# Fitting a minibinder to a charged surface on a Hafnia DUF1380 protein

How do you grip a surface where charged and oily groups sit side by side? On the DUF1380 domain-containing protein from Hafnia, this largely helical site mixes glutamates and arginines with aromatic rings, leucines and a methionine. A binder has to cover the nonpolar parts while leaving each charge with either a partner or access to water.

Target sequence: MYGKVNEVCAKLLREFSPQDNIALLIWTPLAVEEFSEDLDPTKEEVLYILQEIGETDEDAHQRYGIGETFVRETLAMYREEQQNQKAITVPYELLSALIPYIDAGMAQAAQKGNGVPLDGDYLRLERLNALLAMG

Starting binder, 71 residues: NDREREIARLENRILRLKIRILDLEQQMRQAVDGAASPEDAAEIFEYFSFKINFYERQLERAEAALEEAAQ

Predicted complex (target, then binder):
Amino acid sequence: MYGKVNEVCAKLLREFSPQDNIALLIWTPLAVEEFSEDLDPTKEEVLYILQEIGETDEDAHQRYGIGETFVRETLAMYREEQQNQKAITVPYELLSALIPYIDAGMAQAAQKGNGVPLDGDYLRLERLNALLAMG
Amino acid sequence: NDREREIARLENRILRLKIRILDLEQQMRQAVDGAASPEDAAEIFEYFSFKINFYERQLERAEAALEEAAQ
């Protein structure tokens, strides 16, 4: 459950009888900030993490625990995803000239058996080659 | 047109998220197989499951957005 205080209160009254005994653990932006202070999170990042805390289901809360590690790992994954969404424009010749070295490096890693490329790495290379063939 | 570009962006994001989930699943299997004890294996499984669940939520949101854009 995540939202403004009035929205959360309204949701509680819809989901529970006024005579029900319940216990609540409440997260605020301040708690998220305290667990990630050295990482200098923005307000947007703090609210994203708070939303993830509230939208993580009960089974996940029981499995993972919600605390400092959860906050810091969620921030790291959010920042990684934001970076991965970025697109850049590069000259075709620059990438096409480097592809043979990428192929050789992946083949060498696969042959050695140490640092073997993931299945996803081969899919990324296939995707890159497809993009170059379109250009 | 703008609709076609938005669809292409969402398709690209969906593919990238699927590949990331595939990475995490493969990394989890390798790490669980290499675990020193059942207790360590369980901890590794929970750690990777947490990451996979994060990207699965992102994938669900992107798929819903693509469905909406395609209408």
């Amino acid at each position: 459950m995540y939202g403004k205080v009035n929205e959360v209160c309204a949701k509680l009254l819809r989901e529970f009888s006024p005579q029900d005994n319940i216990a609540l653990l409440i997260w605020t932006p301040l708690a998220v900030e305290e667990f990630s202070e050295d990482l200098d999170p923005t307000k947007e990042e703090v609210l994203y993490i708070l939303q993830e805390i509230g939208e993580t289901d009960e089974d996940a809360h029981q499995r993972y625990g919600i605390g400092e590690t959860f906050v810091r790992e969620t921030l790291a994954m959010y920042r990684e995803e934001q970076q991965n969404q970025k697109a850049i424009t590069v000259p075709y010749e620059l990438l096409s000239a480097l592809i043979p070295y990428i192929d050789a490096g992946m083949a060498q890693a696969a042959q050695k058996g140490n640092g073997v490329p993931l299945d996803g790495d081969y899919l990324r290379l296939e995707r890159l080659n497809a993009l170059l063939a379109m250009g | 047109n703008d609709r076609e570009r938005e669809i292409a962006r969402l398709e690209n994001r969906i593919l990238r998220l699927k590949i990331r989930i595939l990475d995490l699943e493969q990394q989890m299997r390798q790490a669980v197989d290499g675990a020193a004890s059942p207790e360590d294996a369980a901890e590794i499984f929970e750690y990777f499951s947490f990451k996979i669940n994060f990207y699965e939520r992102q994938l669900e949101r992107a798929e819903a957005a693509l469905e909406e854009a395609a209408q």

The binder's first helix runs past the target's E81, Q85 and the stretch from L118 to R127. Its second helix faces target residues from Y48 to E80. All structures and binding effects here are computed, not measured. In each round, a script makes one or more swaps in the parent sequence, the best design so far, and the variant is compared with that parent.

## Round 1: R61L

R61L brings a large predicted loss. In the parent, R61 on the binder's second helix forms salt bridges with the target's E52 and E55. Leucine offers those carboxylates neither charge nor hydrogen bonds, and the variant has no reliable modelled position on the target. The paired charges appear to be an important anchor, and R61 stays.

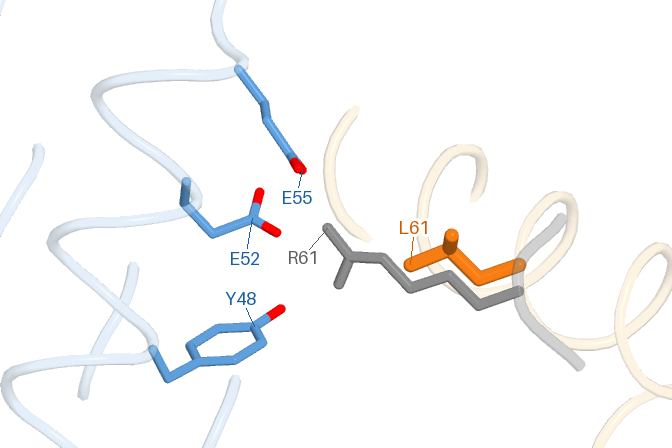
R61L near the target's Y48, E52 and E55, with the old side chain in gray, the new one in orange and target residues in blue. These views use one predicted model apiece and draw its polar contacts as dashes; the description keeps to bonds found in a majority of the models.

## Round 2: S49W/F54V/Q58S/R61Y

S49W/F54V/Q58S/R61Y is predicted to impair binding severely. Along the parent's second helix, S49 rests against the target's Y64, F54 covers Y48 and M77, Q58 hydrogen-bonds to Y48, and R61 holds the two glutamates. The variant cannot be placed with confidence. Losing R61 could be enough, though the shorter side chains at 54 and 58 may contribute.

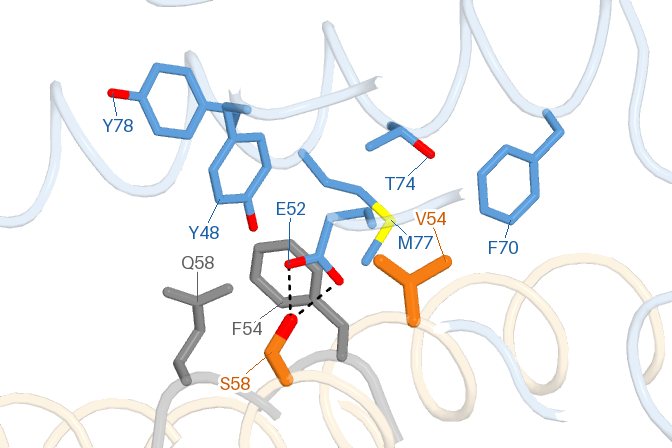
F54V and Q58S beside the target's Y48, E52, F70, T74, M77 and Y78.

## Round 3: R16Y/N53H

For R16Y/N53H, the predicted effect is negative. On the binder's first helix, tyrosine 16 still reaches the target's N84 but gives up arginine's salt bridge to E81 and its contact with Q85. On the second, histidine 53 leans against the target's Y64 where asparagine made a hydrogen bond. Binder Y55 also loses its bond to the target's E80. Any of these changes might matter, and the parent is retained.

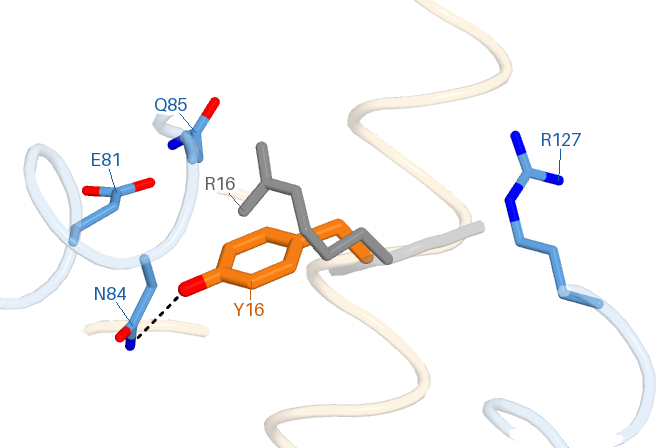
R16Y with the target's E81, N84, Q85 and R127.

## Round 4: R16H/F50Y

R16H/F50Y is predicted to destabilize the complex greatly. The binder's F50 normally nestles among the target's Y64, F70, E73 and M77, where an added hydroxyl could be hard to accommodate. Histidine at 16, meanwhile, lacks arginine's reach and dependable charge. With no trustworthy model of the complex, the two effects cannot be separated.

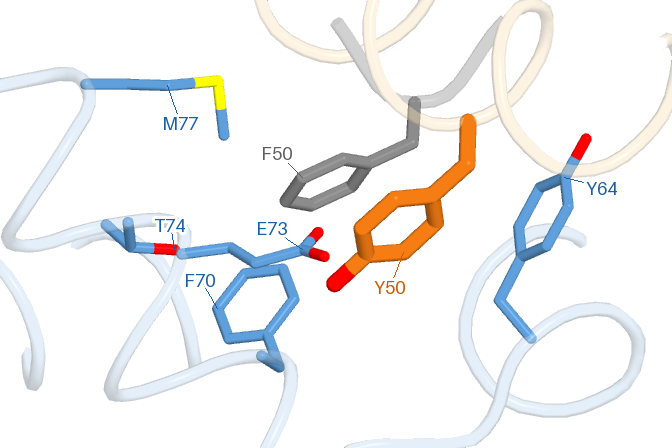
F50Y among the target's Y64, F70, E73, T74 and M77.

## Round 5: R20N/N53Y/Y55K/R61N

R20N/N53Y/Y55K/R61N is predicted to weaken binding sharply. New contacts do form: binder Y53 hydrogen-bonds to the target's D57 and touches A60 and Y64, while binder N20 and K55 both engage the target's E81. But the old bonds from positions 20 and 55 to E80 disappear, binder R13 loses its bridge to E81, and N61 holds nothing steadily. The new contacts seem a poor trade for the old.

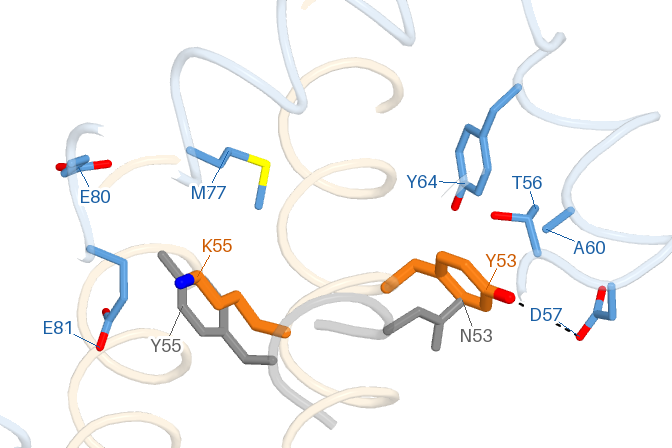
N53Y and Y55K facing the target's T56, D57, A60, Y64, M77, E80 and E81.

## Round 6: D23F/Y47R/Y55N/R57L

The result of D23F/Y47R/Y55N/R57L is a heavy predicted loss. In the parent, binder D23 pairs with the target's R124, R57 with E52, and Y55 with E80, while Y47 has no lasting contact. The variant's binding mode is uncertain. Replacing a salt-bridging residue on each helix with a nonpolar one is a plausible cause.

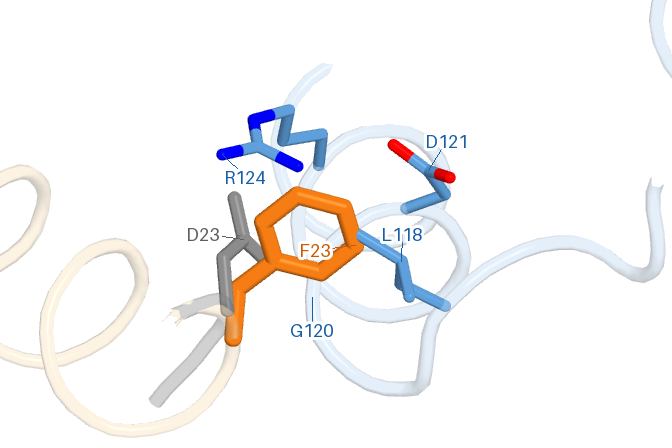
D23F, laid onto the parent's pose, near the target's L118, G120, D121 and R124.

## Round 7: L22D

L22D is predicted to impair binding drastically. L22, on the binder's first helix, only grazes the target's L123, so its contacts hardly explain why the variant finds no convincing placement. Aspartate may be unwelcome near the target's D119, or it may unsettle the binder itself, since it favors helices much less than leucine does.

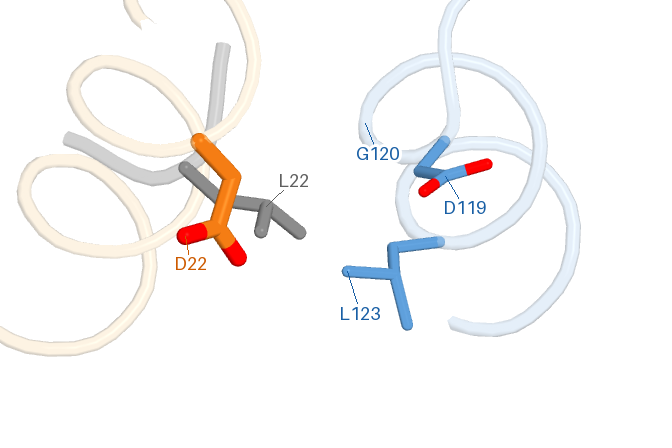
L22D next to the target's D119, G120 and L123.

## Round 8: Y55E

With Y55E, the predicted effect is strongly negative. The binder's tyrosine hydrogen-bonds to the target's E80. Glutamate instead touches M77 and puts a negative charge close to E81. Contacts shift on the first helix too, where binder I19 leaves the target's G120. Repulsion from this acidic patch likely disturbs the fit, and the starting design remains the parent.

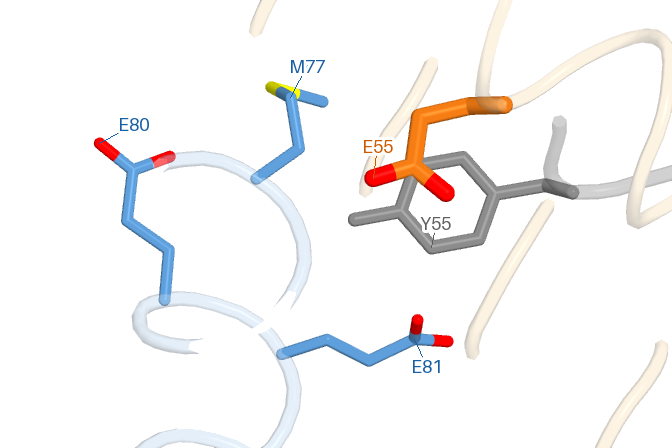
Y55E alongside the target's M77, E80 and E81.

## Round 9: E46N

E46N yields a predicted gain. On the binder's second helix, asparagine keeps touching the target's R63 but gives up glutamate's salt bridge. Elsewhere, binder R57 settles against the target's E52, and binder F50 loses a backbone hydrogen bond to Y64. These contacts do not clearly explain the gain, but they suggest that this salt bridge is dispensable. E46N enters the parent sequence.

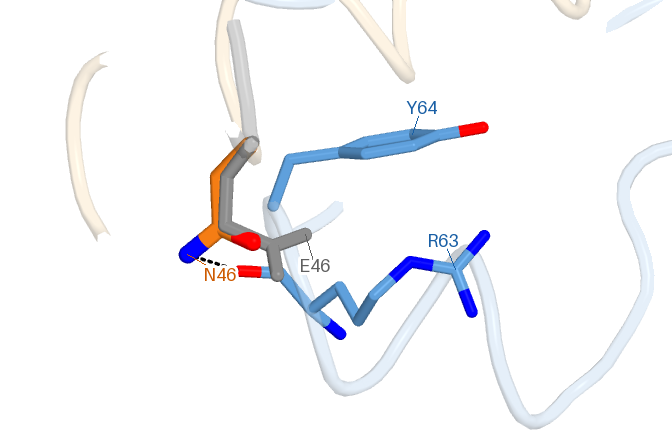
E46N by the target's R63 and Y64.

## Round 10: R13S/F54M

R13S/F54M is predicted to weaken binding substantially. In the parent, binder R13 bridges to the target's E81 and lies against Q85, while F54 sits among Y48, T74, M77 and Y78. Serine is too short to replace arginine, and flexible methionine may fill that hollow less well than a flat ring. The modelled complex is too uncertain to say which matters more.

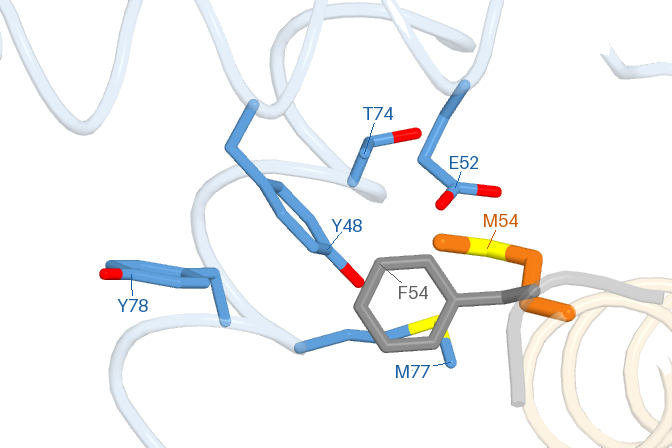
F54M amid the target's Y48, E52, T74, M77 and Y78.

## Round 11: L15N/I19A/K51V/F54H

A large predicted loss follows from L15N/I19A/K51V/F54H. All four original side chains cover target surface: L15 lies against R127, I19 against G120, L123 and R124, and K51 and F54 share M77. Their replacements are smaller or more polar, and no dependable pose emerges. Thinning the nonpolar contact on both helices at once is probably too costly.

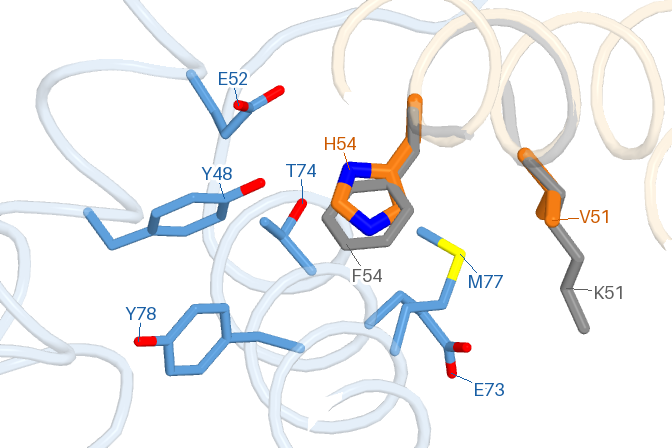
F54H and K51V, overlaid on the parent's pose, with the target's Y48, E52, E73, T74, M77 and Y78.

## Round 12: R20L

R20L is predicted to leave binding essentially unchanged. The binder's R20 forms a salt bridge with the target's E80 but also sits near the positive R124. Leucine removes both interactions and merely brushes R124, so the lost attraction and relieved repulsion may cancel. The parent keeps its arginine.

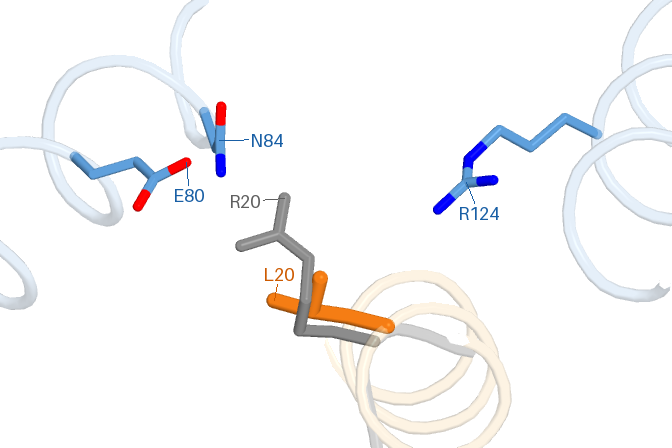
R20L near the target's E80, N84 and R124.

## Round 13: L22V/Q30M/F50L/F54I

L22V/Q30M/F50L/F54I is predicted to destabilize the complex. Binder V22 makes firmer contact with the target's D119 and L123, while M30 loses glutamine's faint touch on L118. On the second helix, L50 keeps the target's Y64 and F70 but loses E73 and M77. Binder I54 reaches F70 and M77 but loses Y48, T74 and Y78. Reduced coverage by the smaller side chains is a likely cause, though no swap is tested alone.

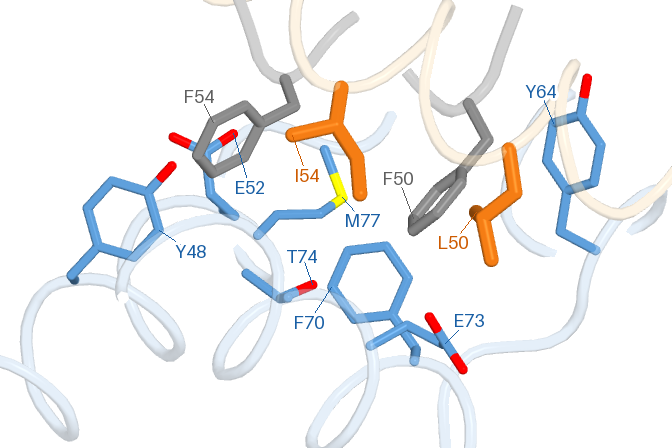
F54I and F50L against the target's Y48, E52, Y64, F70, E73, T74 and M77.

## Round 14: L15E/R16M

L15E/R16M is predicted to improve binding. On the binder's first helix, position 15 loses its contact with the target's R127. Methionine 16 gives up arginine's contacts with E81, N84 and Q85 and only skims R124 and R127. The direct contacts therefore do not account for the gain. One possibility is that a more negative helix face suits those two target arginines. Both swaps are carried forward.

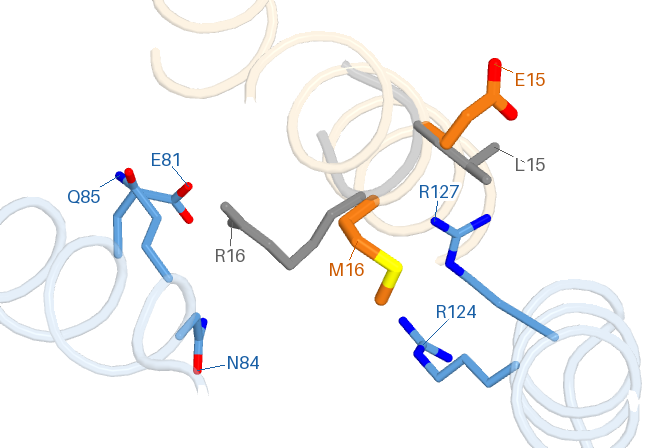
R16M and L15E with the target's E81, N84, Q85, R124 and R127.

## Round 15: D23E

The predicted effect of D23E is markedly negative. Like the binder's aspartate, glutamate touches the target's L118 and forms a salt bridge with R124. Its extra methylene, however, brings the charge near the target's D121. That repulsion may be why such a conservative swap costs so much, and D23 stays.

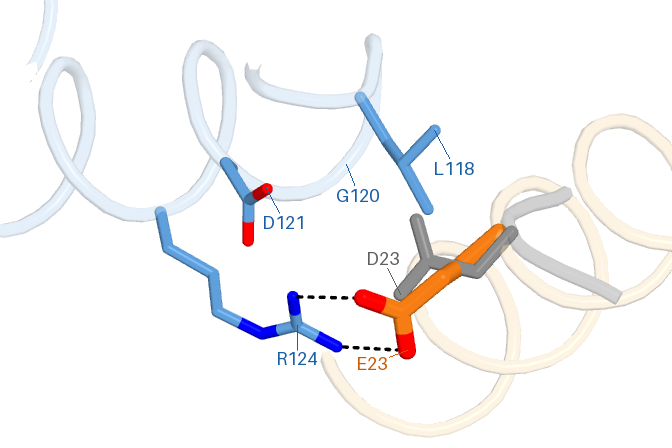
D23E beside the target's L118, G120, D121 and R124.

## Round 16: L17Y/N46D/S49V/R61N

L17Y/N46D/S49V/R61N gives a predicted loss. Binder Y17 turns a faint contact with the target's E81 into hydrogen bonds to E81 and Q85, and D46 restores a salt bridge to R63. V49 loses serine's light touch on R63 and Y64, and N61 abandons E52 and E55, although binder R57 now reaches E55. The missing R61 is again a suspect, in line with round 1.

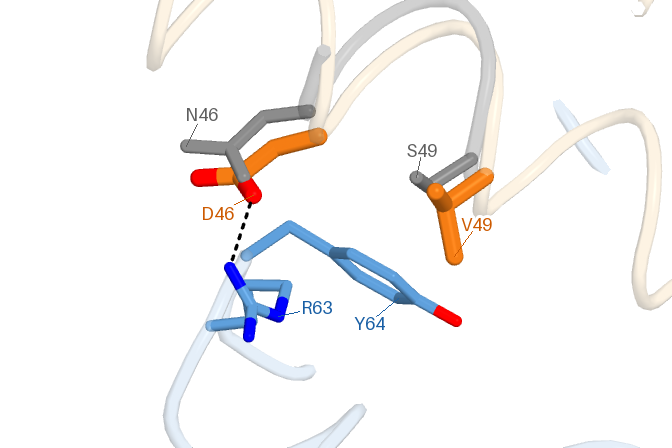
N46D and S49V next to the target's R63 and Y64.

## Round 17: N12A/R13Y/R57Q/R61I

N12A/R13Y/R57Q/R61I is predicted to weaken binding by a wide margin. The swaps remove binder N12's hydrogen bond to the target's R127, along with three arginines that pair with the target's E81, E52 and E55. The variant has no well-defined position on the target, plausibly because so much of its attraction to the acidic surface is gone.

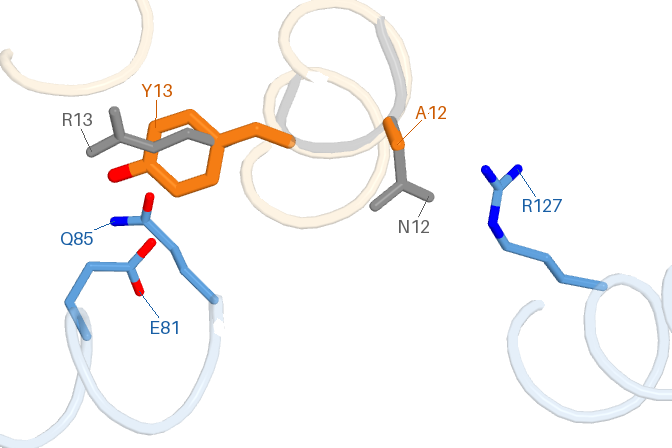
R13Y and N12A, placed on the parent's pose, near the target's E81, Q85 and R127.

## Round 18: R5A/N12L/Q27L/N53D

R5A/N12L/Q27L/N53D is predicted to strengthen binding. Binder position 5 has no steady target contact before or after. L12 trades a hydrogen bond for packing against the target's R127, and L27 offers L118 a nonpolar partner. Binder D53 keeps the hydrogen bond to the target's Y64 and adds a salt bridge with R63, which binder N46 no longer touches. Binder Y55 also gains contact with the target's M77. The new bridge is an appealing explanation, but the four swaps share the credit, and all are kept.

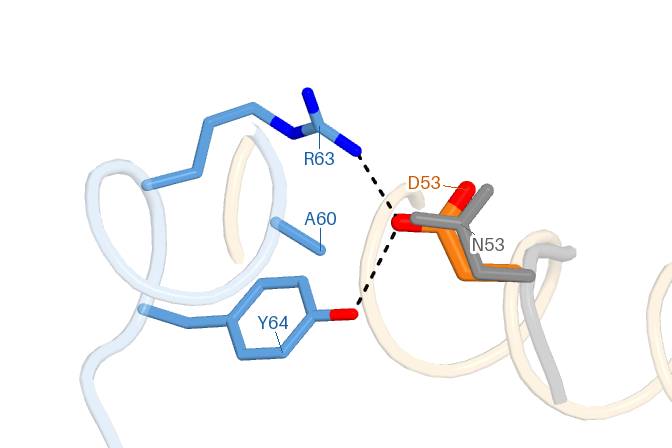
N53D with the target's A60, R63 and Y64.

## The resulting design

The round 18 variant is the best overall. It carries R5A/N12L/L15E/R16M/Q27L/E46N/N53D and shows a large predicted gain over the start, with a confidently modelled interface. In this model, binder E15 forms a salt bridge with the target's R127, and binder R20 pairs with E81.

Final sequence: NDREAEIARLELRIEMLKIRILDLEQLMRQAVDGAASPEDAAEIFNYFSFKIDFYERQLERAEAALEEAAQ

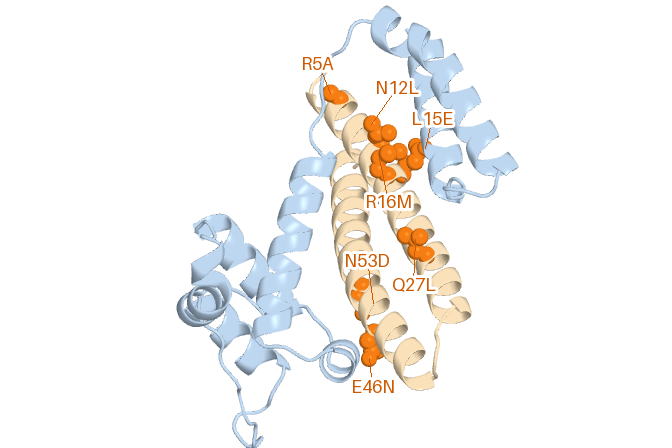
The whole final complex, with the target in pale blue, the binder in pale orange and side chains that differ from the start as orange spheres.

## What this target wants

On the binder's second helix, the predictions favor phenylalanines at 50 and 54, covering the target surface around Y48, Y64, F70 and M77. They also favor arginines at 57 and 61, facing the target's E52 and E55. The case for R61 is the clearer one, since it is tested alone. Tyrosine suits position 55, a neutral asparagine suits 46, and aspartate at 53 can engage both R63 and Y64 on the target.

On the first helix, the favored design pairs R13 with the target's E81 and the short acid D23 with R124. It places I19 against the target's L123, L27 against L118, and L12 and E15 beside R127, though the evidence for these four comes only from combined swaps. Position 16 can do without arginine when 15 is glutamate, and 20 tolerates leucine in the one background tested.

The predictions argue against an acid at binder position 22 or 55, a longer acid at 23, and the loss of arginine at 61. Variants that replace either central phenylalanine also fare poorly, always alongside other swaps. An extra salt bridge is no guarantee of a predicted gain here, so check what else lies within reach of each charge.